# Side-chain changes in a minibinder against a Nocardia DUF1918 protein

The starting design was a 93-residue minibinder, modelled with its second strand paired along a strand of the target, a DUF1918 domain-containing protein from Nocardia. All structures here were computer-generated, and every effect on binding was predicted from them rather than measured.

Target sequence: MHAKPGDWLVIEGHTVGCAVRRGLIEEVHSADGSPPYLVHWTDDGHRALTFPGPDAYVLTGSELRAQEEVAAARFSSMQHQPSHPV

Starting design: SIRIRMEFSSPERAYEAMRELMNSEFEEARRRGEAIRMRVELYLPDNILEVESVFKSREVMERYRRIARRILRRIRRRYSPEELRGMRMRVRQ

Co-folded model of the target and the binder:
Amino acid sequence: MHAKPGDWLVIEGHTVGCAVRRGLIEEVHSADGSPPYLVHWTDDGHRALTFPGPDAYVLTGSELRAQEEVAAARFSSMQHQPSHPV
Amino acid sequence: SIRIRMEFSSPERAYEAMRELMNSEFEEARRRGEAIRMRVELYLPDNILEVESVFKSREVMERYRRIARRILRRIRRRYSPEELRGMRMRVRQ
């Protein structure tokens, strides 16, 4: 696992859907990007130096935004709203 | 499960203890798949080091309980009471 400051640490749970924990990686103290990471967790606001478990993965900020945009688009289409041009 | 909590007075000492845990038989349990979950976090600014681990069986958990006690005794001897202000291990079956 490799990360840079500004990346996101995401904890994948057993719950289907969007029940995941996300933290901003503020610092990486290793030269090769390996753990541990200083993480600012969005759900509780704590900063923790975290050694991730097997249920964690790293996304860039743009990857996280893309993931969230895909999820939002899926909810809109599931609502079965008539699509209008633009 | 095994929960460990240690309270340090400085981040440097807490980092040292965290690294010792990650170079121990606890890390090997994760690599061997004997731990279903393992979370190691050092909370700042309070310098609280927590480990939470869940093992695949009671027998495995009891083996790692004994290993953890040995590691915690070594950590307790290394630091003064001013450096390590609290240490606790809890086991839930």
């Amino acid at each position: 696992m490799h990360a840079k400051p500004g990346d996101w640490l995401v904890i994948e749970g057993h719950t289907v859907g969007c029940a995941v924990r996300r933290g901003l990686i503020e610092e990486v103290h290793s030269a090769d990007g390996s753990p541990p990471y200083l993480v600012h967790w969005t759900d509780d606001g704590h900063r923790a130096l975290t050694f991730p478990g097997p249920d964690a993965y790293v996304l860039t900020g743009s990857e996280l935004r893309a993931q969230e945009e895909v999820a939002a688009a899926r909810f809109s289409s599931m609502q079965h709203q008539p699509s209008h041009p633009v | 499960s095994i929960r460990i909590r240690m309270e340090f007075s400085s981040p440097e000492r807490a980092y040292e203890a965290m690294r010792e845990l990650m170079n121990s038989e606890f890390e090997e349990a994760r690599r061997r798949g004997e731990a279903i979950r393992m979370r190691v976090e050092l909370y700042l600014p309070d310098n609280i080091l927590e480990v939470e681990s869940v093992f695949k069986s009671r027998e495995v958990m009891e083996r790692y309980r004994r290993i953890a006690r040995r590691i915690l005794r070594r950590i307790r001897r290394r630091y003064s009471p001013e450096e390590l202000r609290g240490m606790r291990m809890r086991v839930r079956q």

Binder V40, L42 and L44 made backbone hydrogen bonds with target F51, L49 and R47, respectively. Between them, binder E41 rested against target T50, and binder Y43 against target A48. From the binder's first helix, Y15 touched target L49, M18 lay across target L49, T50 and F51, and M22 met target F51. This design was the first running best.

## The paired strand and the helices beside it

Round 1 made R37Q+V40L+E41K in the binder's second strand, where R37 grazed target H14, V40 paired with target F51 and E41 touched target T50. The variant ranked worse and could not be placed reliably on the target. The charge reversal at position 41 was one possible cause, though it was not tested alone.

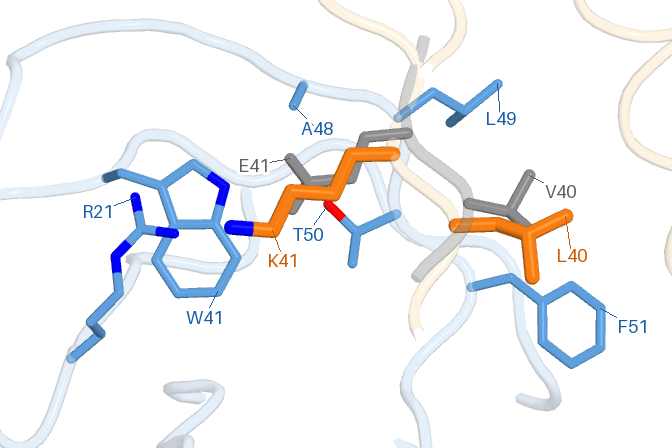
Binder E41K and V40L near target R21, T50 and F51, with old side chains in gray, new ones in orange and target residues in blue. Only one of the repeated predictions is pictured each time, with dashes for its possible hydrogen bonds; a bond that most other predictions lack is treated as absent in the text.

Round 2 combined R13E+V40I+L42F. Binder R13, in the first helix, had no lasting target contact, while V40 and L42 paired with target F51 and L49. The result was a predicted loss. No dependable model of the complex emerged, so contacts could not show which substitution was responsible.

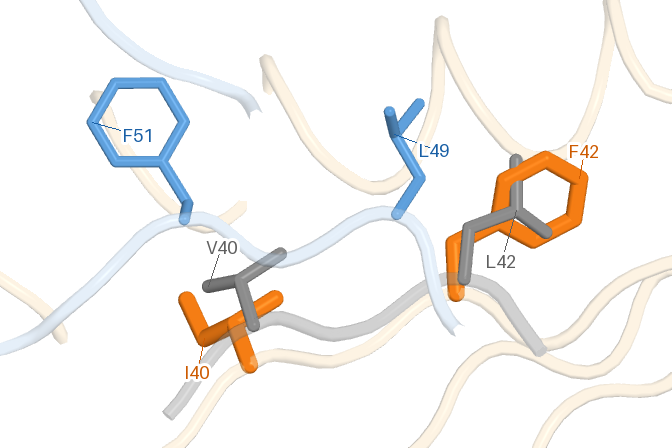
Binder L42F and V40I beside target L49 and F51.

In round 3, Y15V+R30M+V40M changed the tyrosine against target L49, a second-helix arginine skimming target F51, P52 and P54, and the valine paired with target F51. The set was predicted to be harmless but no better, and was not kept. Binder V15 lost touch with the target, both new methionines reached target F51, and binder R37 met target D55. The added nonpolar contact may have offset the missing tyrosine.

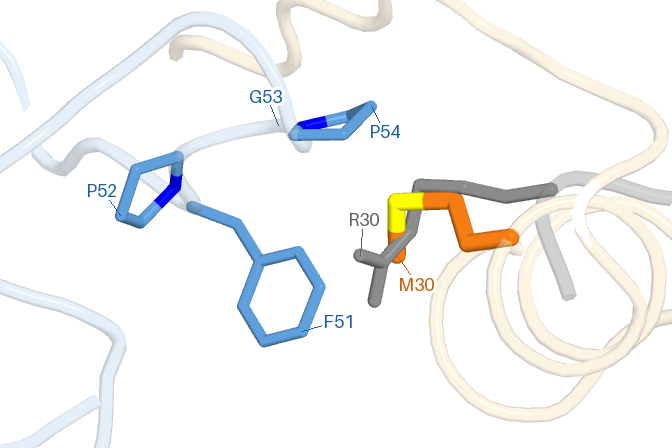
Binder R30M with target F51, P52, G53 and P54.

Round 4 tried R30E+E41Q+L44W. Binder R30 had lightly touched target F51, P52 and P54, E41 had leaned on target T50, and the loop residue L44 had bonded to the backbone of target R47. These changes were expected to hurt. The binder's placement became uncertain, leaving the cause unresolved.

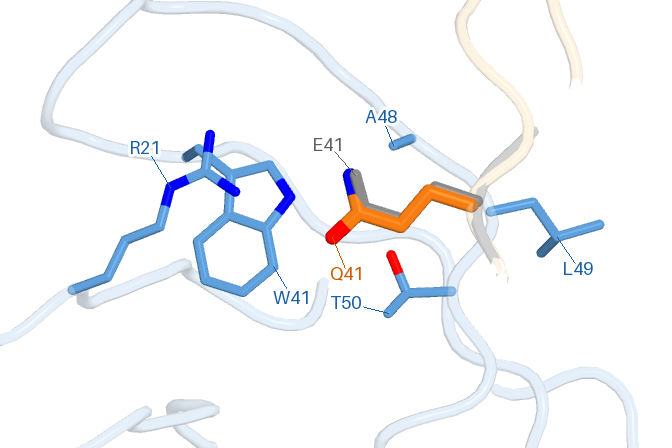
Binder E41Q among target R21, W41, A48 and T50.

Round 5 introduced R30V+I36A+L42V, shortening two binder residues at the fringe of target P54 and one lying against target L49. The ranking hardly moved, and the start remained the running best. Binder V42 kept its backbone bond but lost the packing against target L49. New contacts may have compensated: binder V30 reached target P54, binder Y15 touched target P36, and binder E41 hydrogen-bonded to target W41.

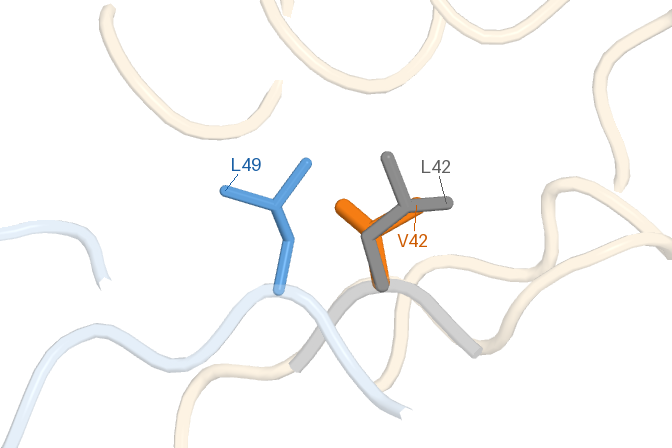
Binder L42V next to target L49.

Round 6 tested E27M alone, at a second-helix position with no persistent target contact. It was computed to be neutral and was not carried forward. Although binder E41 gained a hydrogen bond to target W41, the methionine found no steady partner, which probably explained its lack of effect.

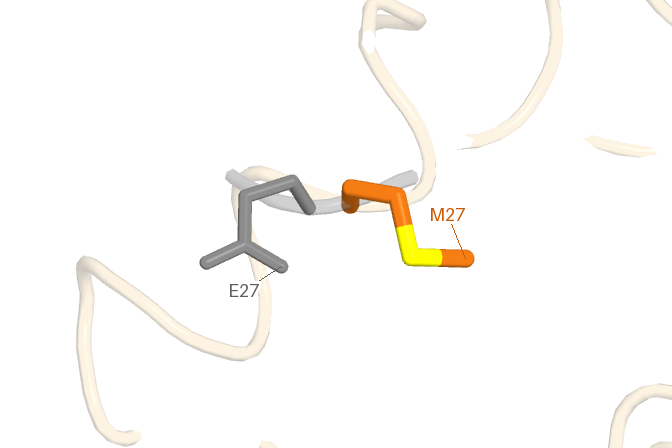
Binder E27M, with no target residue near enough to draw.

Round 7 returned to the strand with V40I+Y43M. Binder V40 had held target F51 through the backbone, and Y43 had rested on target A48. This was a large predicted gain, and the variant became the running best. Binder I40 kept the backbone bond and also packed against target F51, whereas M43 only brushed target R47 and A48. Elsewhere, binder M22, E27 and R30 gained contact with target P36, F51 and P54, respectively, and binder L42 lost its packing against target L49. Isoleucine retains valine's strand-favoring branch and adds a carbon, which plausibly filled space beside the aromatic ring, but Y43M may have contributed too.

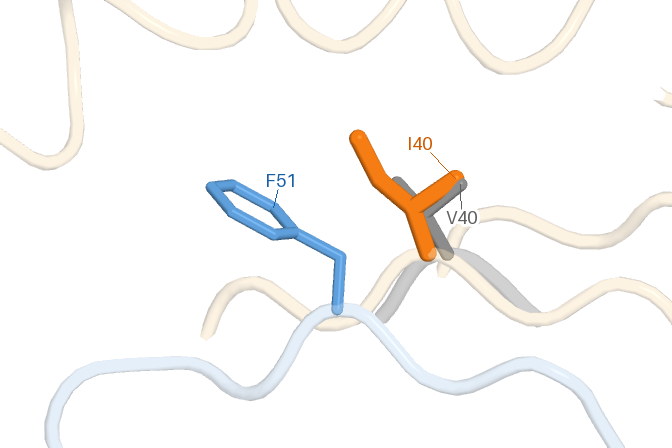
Binder V40I beside target F51.

## The strand ends and the surface around target F51

Round 8 applied Y15F+R37P+L44Y. In the running best, binder Y15 touched target L49, R37 formed a salt bridge with target D55, and L44 paired with target R47. The variant ranked far worse. Binder F15 still met target L49 and Y44 added contact with target L38 and L49, but the salt bridge vanished, along with the helix contacts gained in round 7. Proline has no charge and fits strands poorly, making R37P the leading suspect.

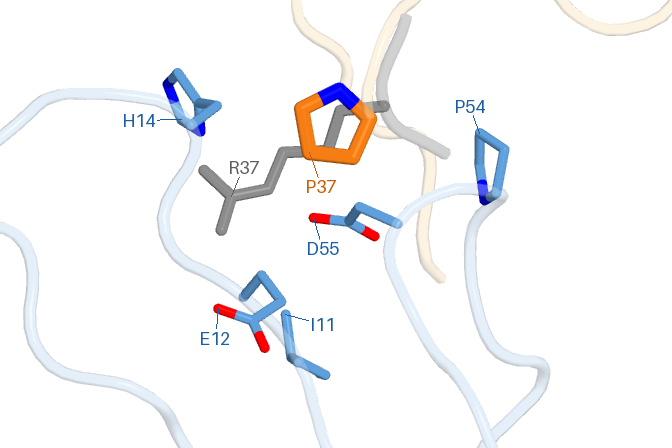
Binder R37P near target H14, P54 and D55.

Round 9 repeated E27M, now with binder E27 lying against target F51. It was predicted to be helpful and joined the running best. Binder M27 kept that contact, while binder R30 exchanged its packing against target P54 for a hydrogen bond to the backbone of target P52. A nonpolar side chain should suit a phenyl ring better than a carboxylate does. The contrast with round 6 suggested that this mattered only once position 27 could reach the target.

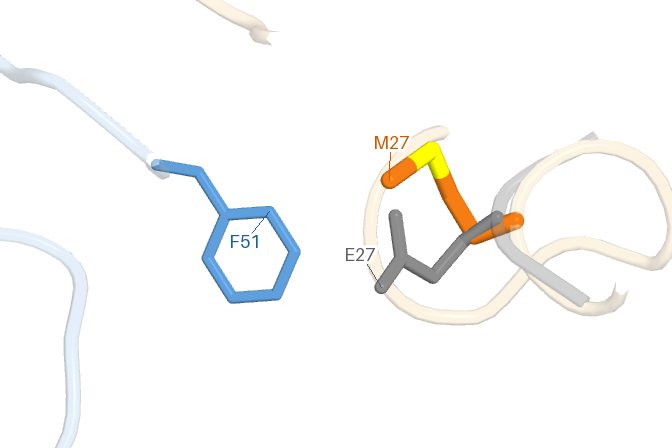
Binder E27M beside target F51.

Round 10 made M18Q+E41W. Binder M18 lay against target P36 and L49. Binder E41 had a salt bridge to target R21, hydrogen bonds to target W41 and T50, and contact with target A48. The pair was computed to be strongly unfavorable, and no trustworthy binding arrangement remained. Either a polar amide on a nonpolar patch or a bulky ring among polar partners could have been responsible.

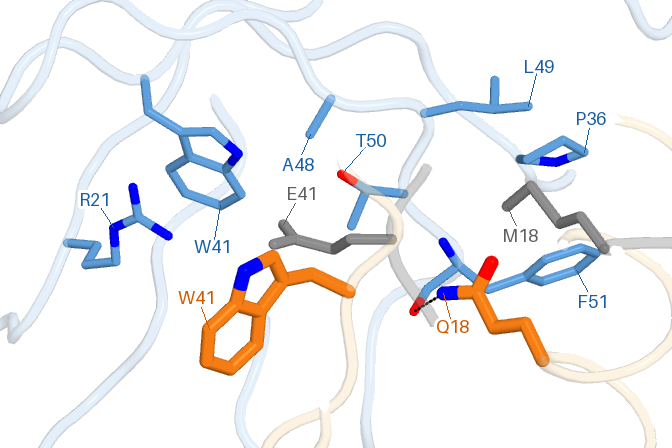
Binder E41W and M18Q with target R21, P36, W41, L49 and T50.

In round 11, M38Y+R39N replaced strand neighbors: binder M38 bonded to the backbone of target G53, and R39 lay against target T50. A large predicted loss followed, with no reliable placement of the binder. Tyrosine may have been too bulky, or asparagine too poor a strand former, but there were no contacts to test either idea.

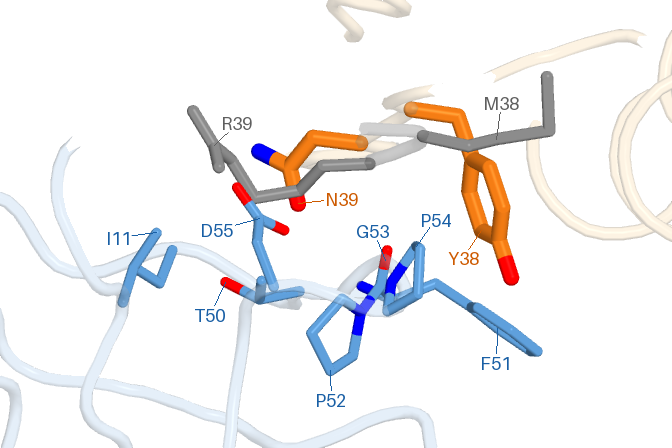
Binder M38Y and R39N near target I11, T50 and G53.

Round 12 isolated M22L, at the first-helix methionine spanning target P36 and F51. It was expected to hurt badly. Leucine still touched both residues and binder R30 reached target G53, but binder R39 lost its packing against target T50, as did binder I40 against target F51. The shorter, branched side chain may have shifted how the helix and strand sat on the target.

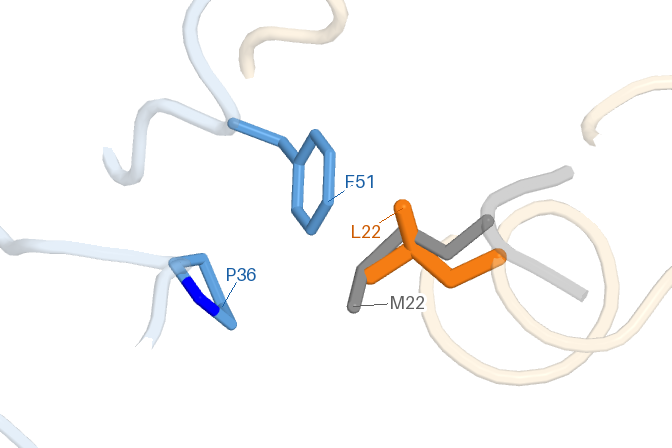
Binder M22L with target P36 and F51.

Round 13 made only R39W, removing the binder arginine beside target T50. The variant ranked worse. Tryptophan settled against target P52 instead, suggesting that a long, flexible side chain served this spot better than a rigid ring.

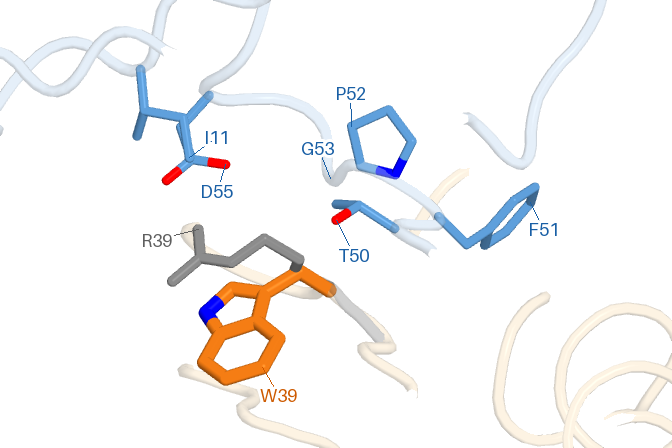
Binder R39W near target I11, T50 and P52.

Round 14 paired I36R+I40V. Binder I36 skimmed target P54 and D55, and I40 held target F51 by both backbone and side chain. The combination was predicted to be very harmful. Binder R36 stayed peripheral and V40 kept only the backbone bond, while binder M22 lost target P36 and binder M27 lost target F51. This roughly reversed round 7 and supported a role for isoleucine at position 40, although the arginine could have added to the loss.

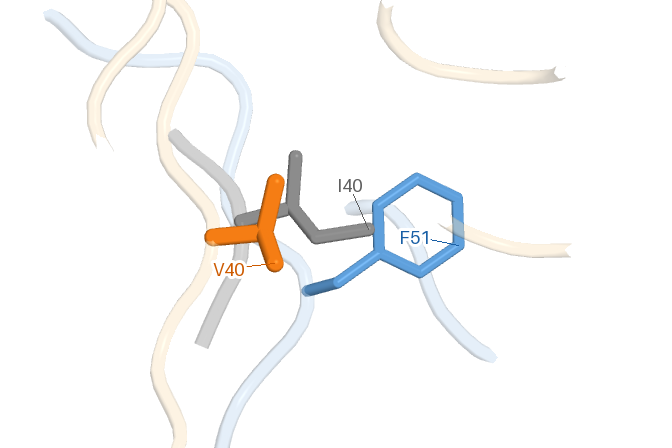
Binder I40V beside target F51.

## Along target T50 and the adjoining loop

Round 15 brought I36N+R39H+L42Q to the binder strand, where I36 grazed target P54 and D55, R39 touched target T50, and L42 paired with target L49. The set was computed to be unfavorable. Binder N36 reached target H14, Q42 preserved the backbone bond, and binder M18 gained target F51. Like the earlier tryptophan, however, binder H39 lay against target P52 instead of T50, a shift that may have mattered in both rounds.

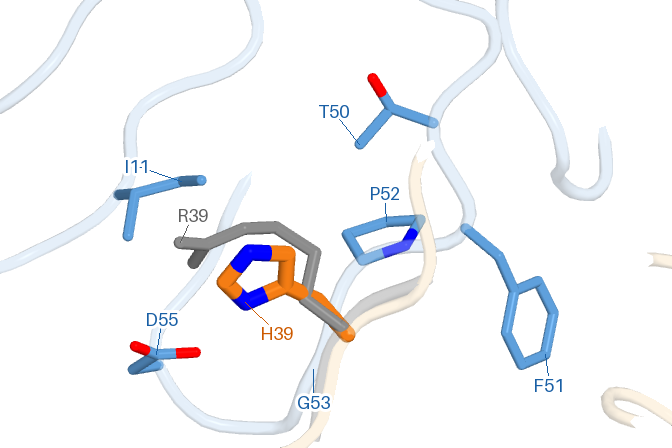
Binder R39H near target I11, T50 and P52.

In round 16, M18I+I36E altered the methionine on target P36 and L49 and the isoleucine at the edge of target P54 and D55. The design ranked much worse. Binder I18 touched target F51 instead, and E36 only brushed target P54. Binder M22 and M27 lost target P36 and F51, respectively. Isoleucine probably lacked methionine's reach and sat less comfortably in the helix, though an acid near target D55 could also have been costly.

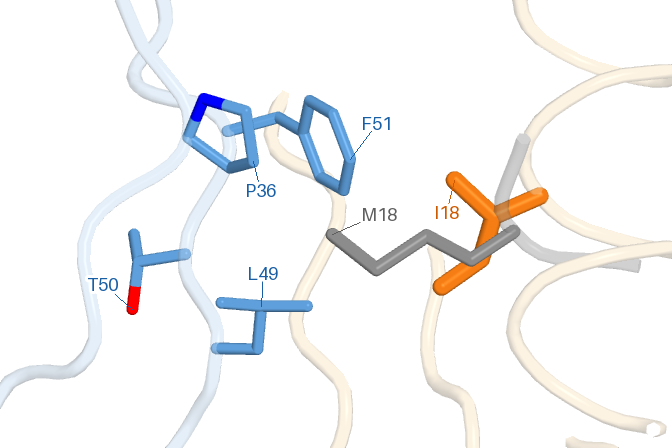
Binder M18I with target P36, L49, T50 and F51.

Round 17 combined I36M+M38I+E41D. Binder I36 lay at the margin of target P54 and D55, M38 paired with target G53, and E41 engaged target R21, W41, A48 and T50. The outcome was a predicted gain, and all three substitutions entered the running best. Binder M36 remained marginal, I38 kept the backbone bond, and D41 retained only the hydrogen bond to target T50. The contacts did not explain the gain. Isoleucine may have steadied the strand, but no substitution was isolated.

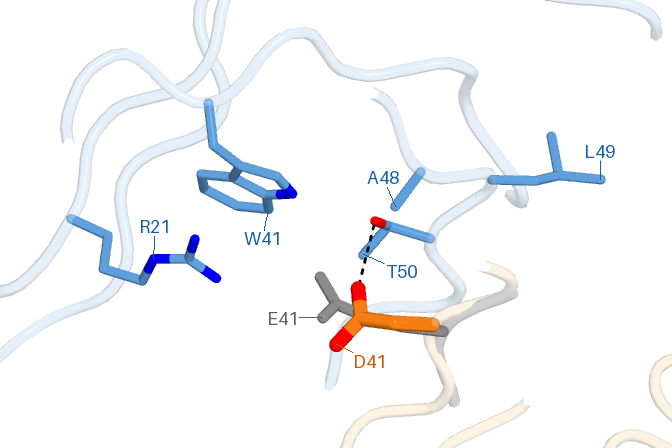
Binder E41D among target R21, W41, A48 and T50.

## The first helix and the middle of the strand

Round 18 tested M22W alone, at the binder methionine touching target P36 and F51. It was computed to be highly unfavorable, and the complex could no longer be modelled with confidence. Together with the leucine result, this suggested that the site depended on methionine's slender, flexible shape as well as its nonpolar character.

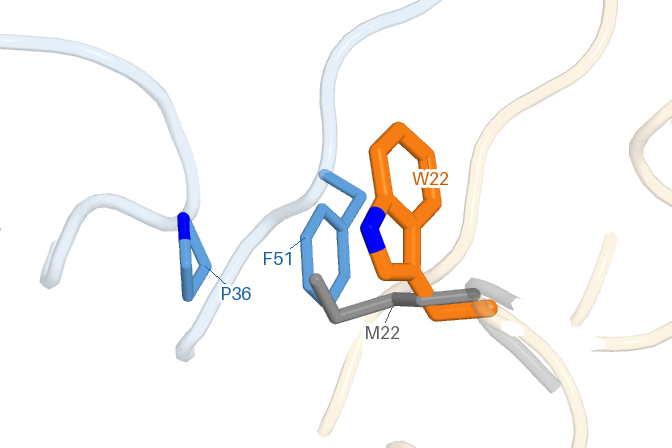
Binder M22W with target P36 and F51.

Round 19 made R19K+D41G. Binder R19, in the first helix, grazed target P36, and D41 hydrogen-bonded to target T50. The pair was expected to hurt severely and left the binder without a credible placement. Glycine removes the hydrogen-bonding side chain and tends to loosen strands, so it seemed a likelier cause than the conservative lysine.

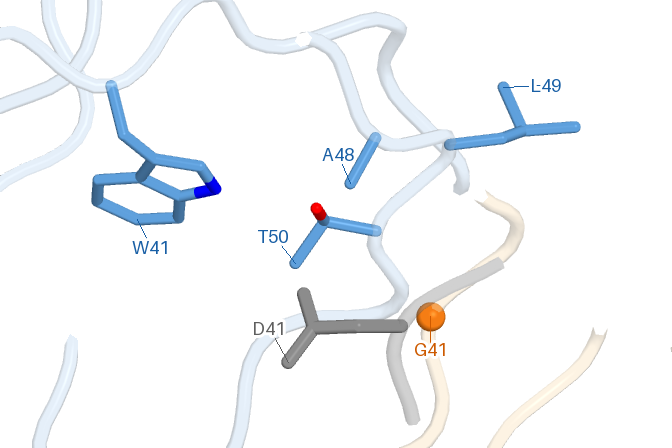
Binder D41G near target W41, A48, L49 and T50.

## The whole interface

The overall best was the round 17 design, carrying E27M+I36M+M38I+V40I+E41D+Y43M. It ranked far better than the start, and its interface was predicted with confidence.

Final design: SIRIRMEFSSPERAYEAMRELMNSEFMEARRRGEAMRIRIDLMLPDNILEVESVFKSREVMERYRRIARRILRRIRRRYSPEELRGMRMRVRQ

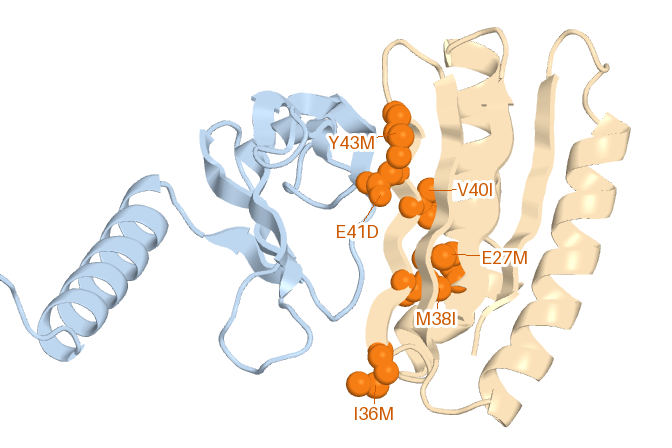
The final complex, with the target in pale blue, the binder in pale orange and side chains that differ from the start as orange spheres.

The predictions favored a binder strand whose positions 38, 40, 42 and 44 made backbone hydrogen bonds to target G53, F51, L49 and R47. They also favored nonpolar cover around target F51, supplied by binder I40, M22 and M27, with binder R30 adding contact and a hydrogen bond to the backbone of target P52. Binder Y15 and M18 covered target L49, and binder M18 and M22 reached target P36.

Among polar residues, the preferred pattern was binder R37 bridging to target D55, an acid at binder position 41 bonding to target T50, and binder R39 lying along target I11 and T50 despite the like charge of nearby target R21.

The clearest things to avoid, each tested alone, were leucine or tryptophan at binder position 22 and tryptophan at 39. Combined substitutions argued less directly against replacing binder M18, shortening I40, removing the acid at 41, or putting proline or glycine in the paired strand.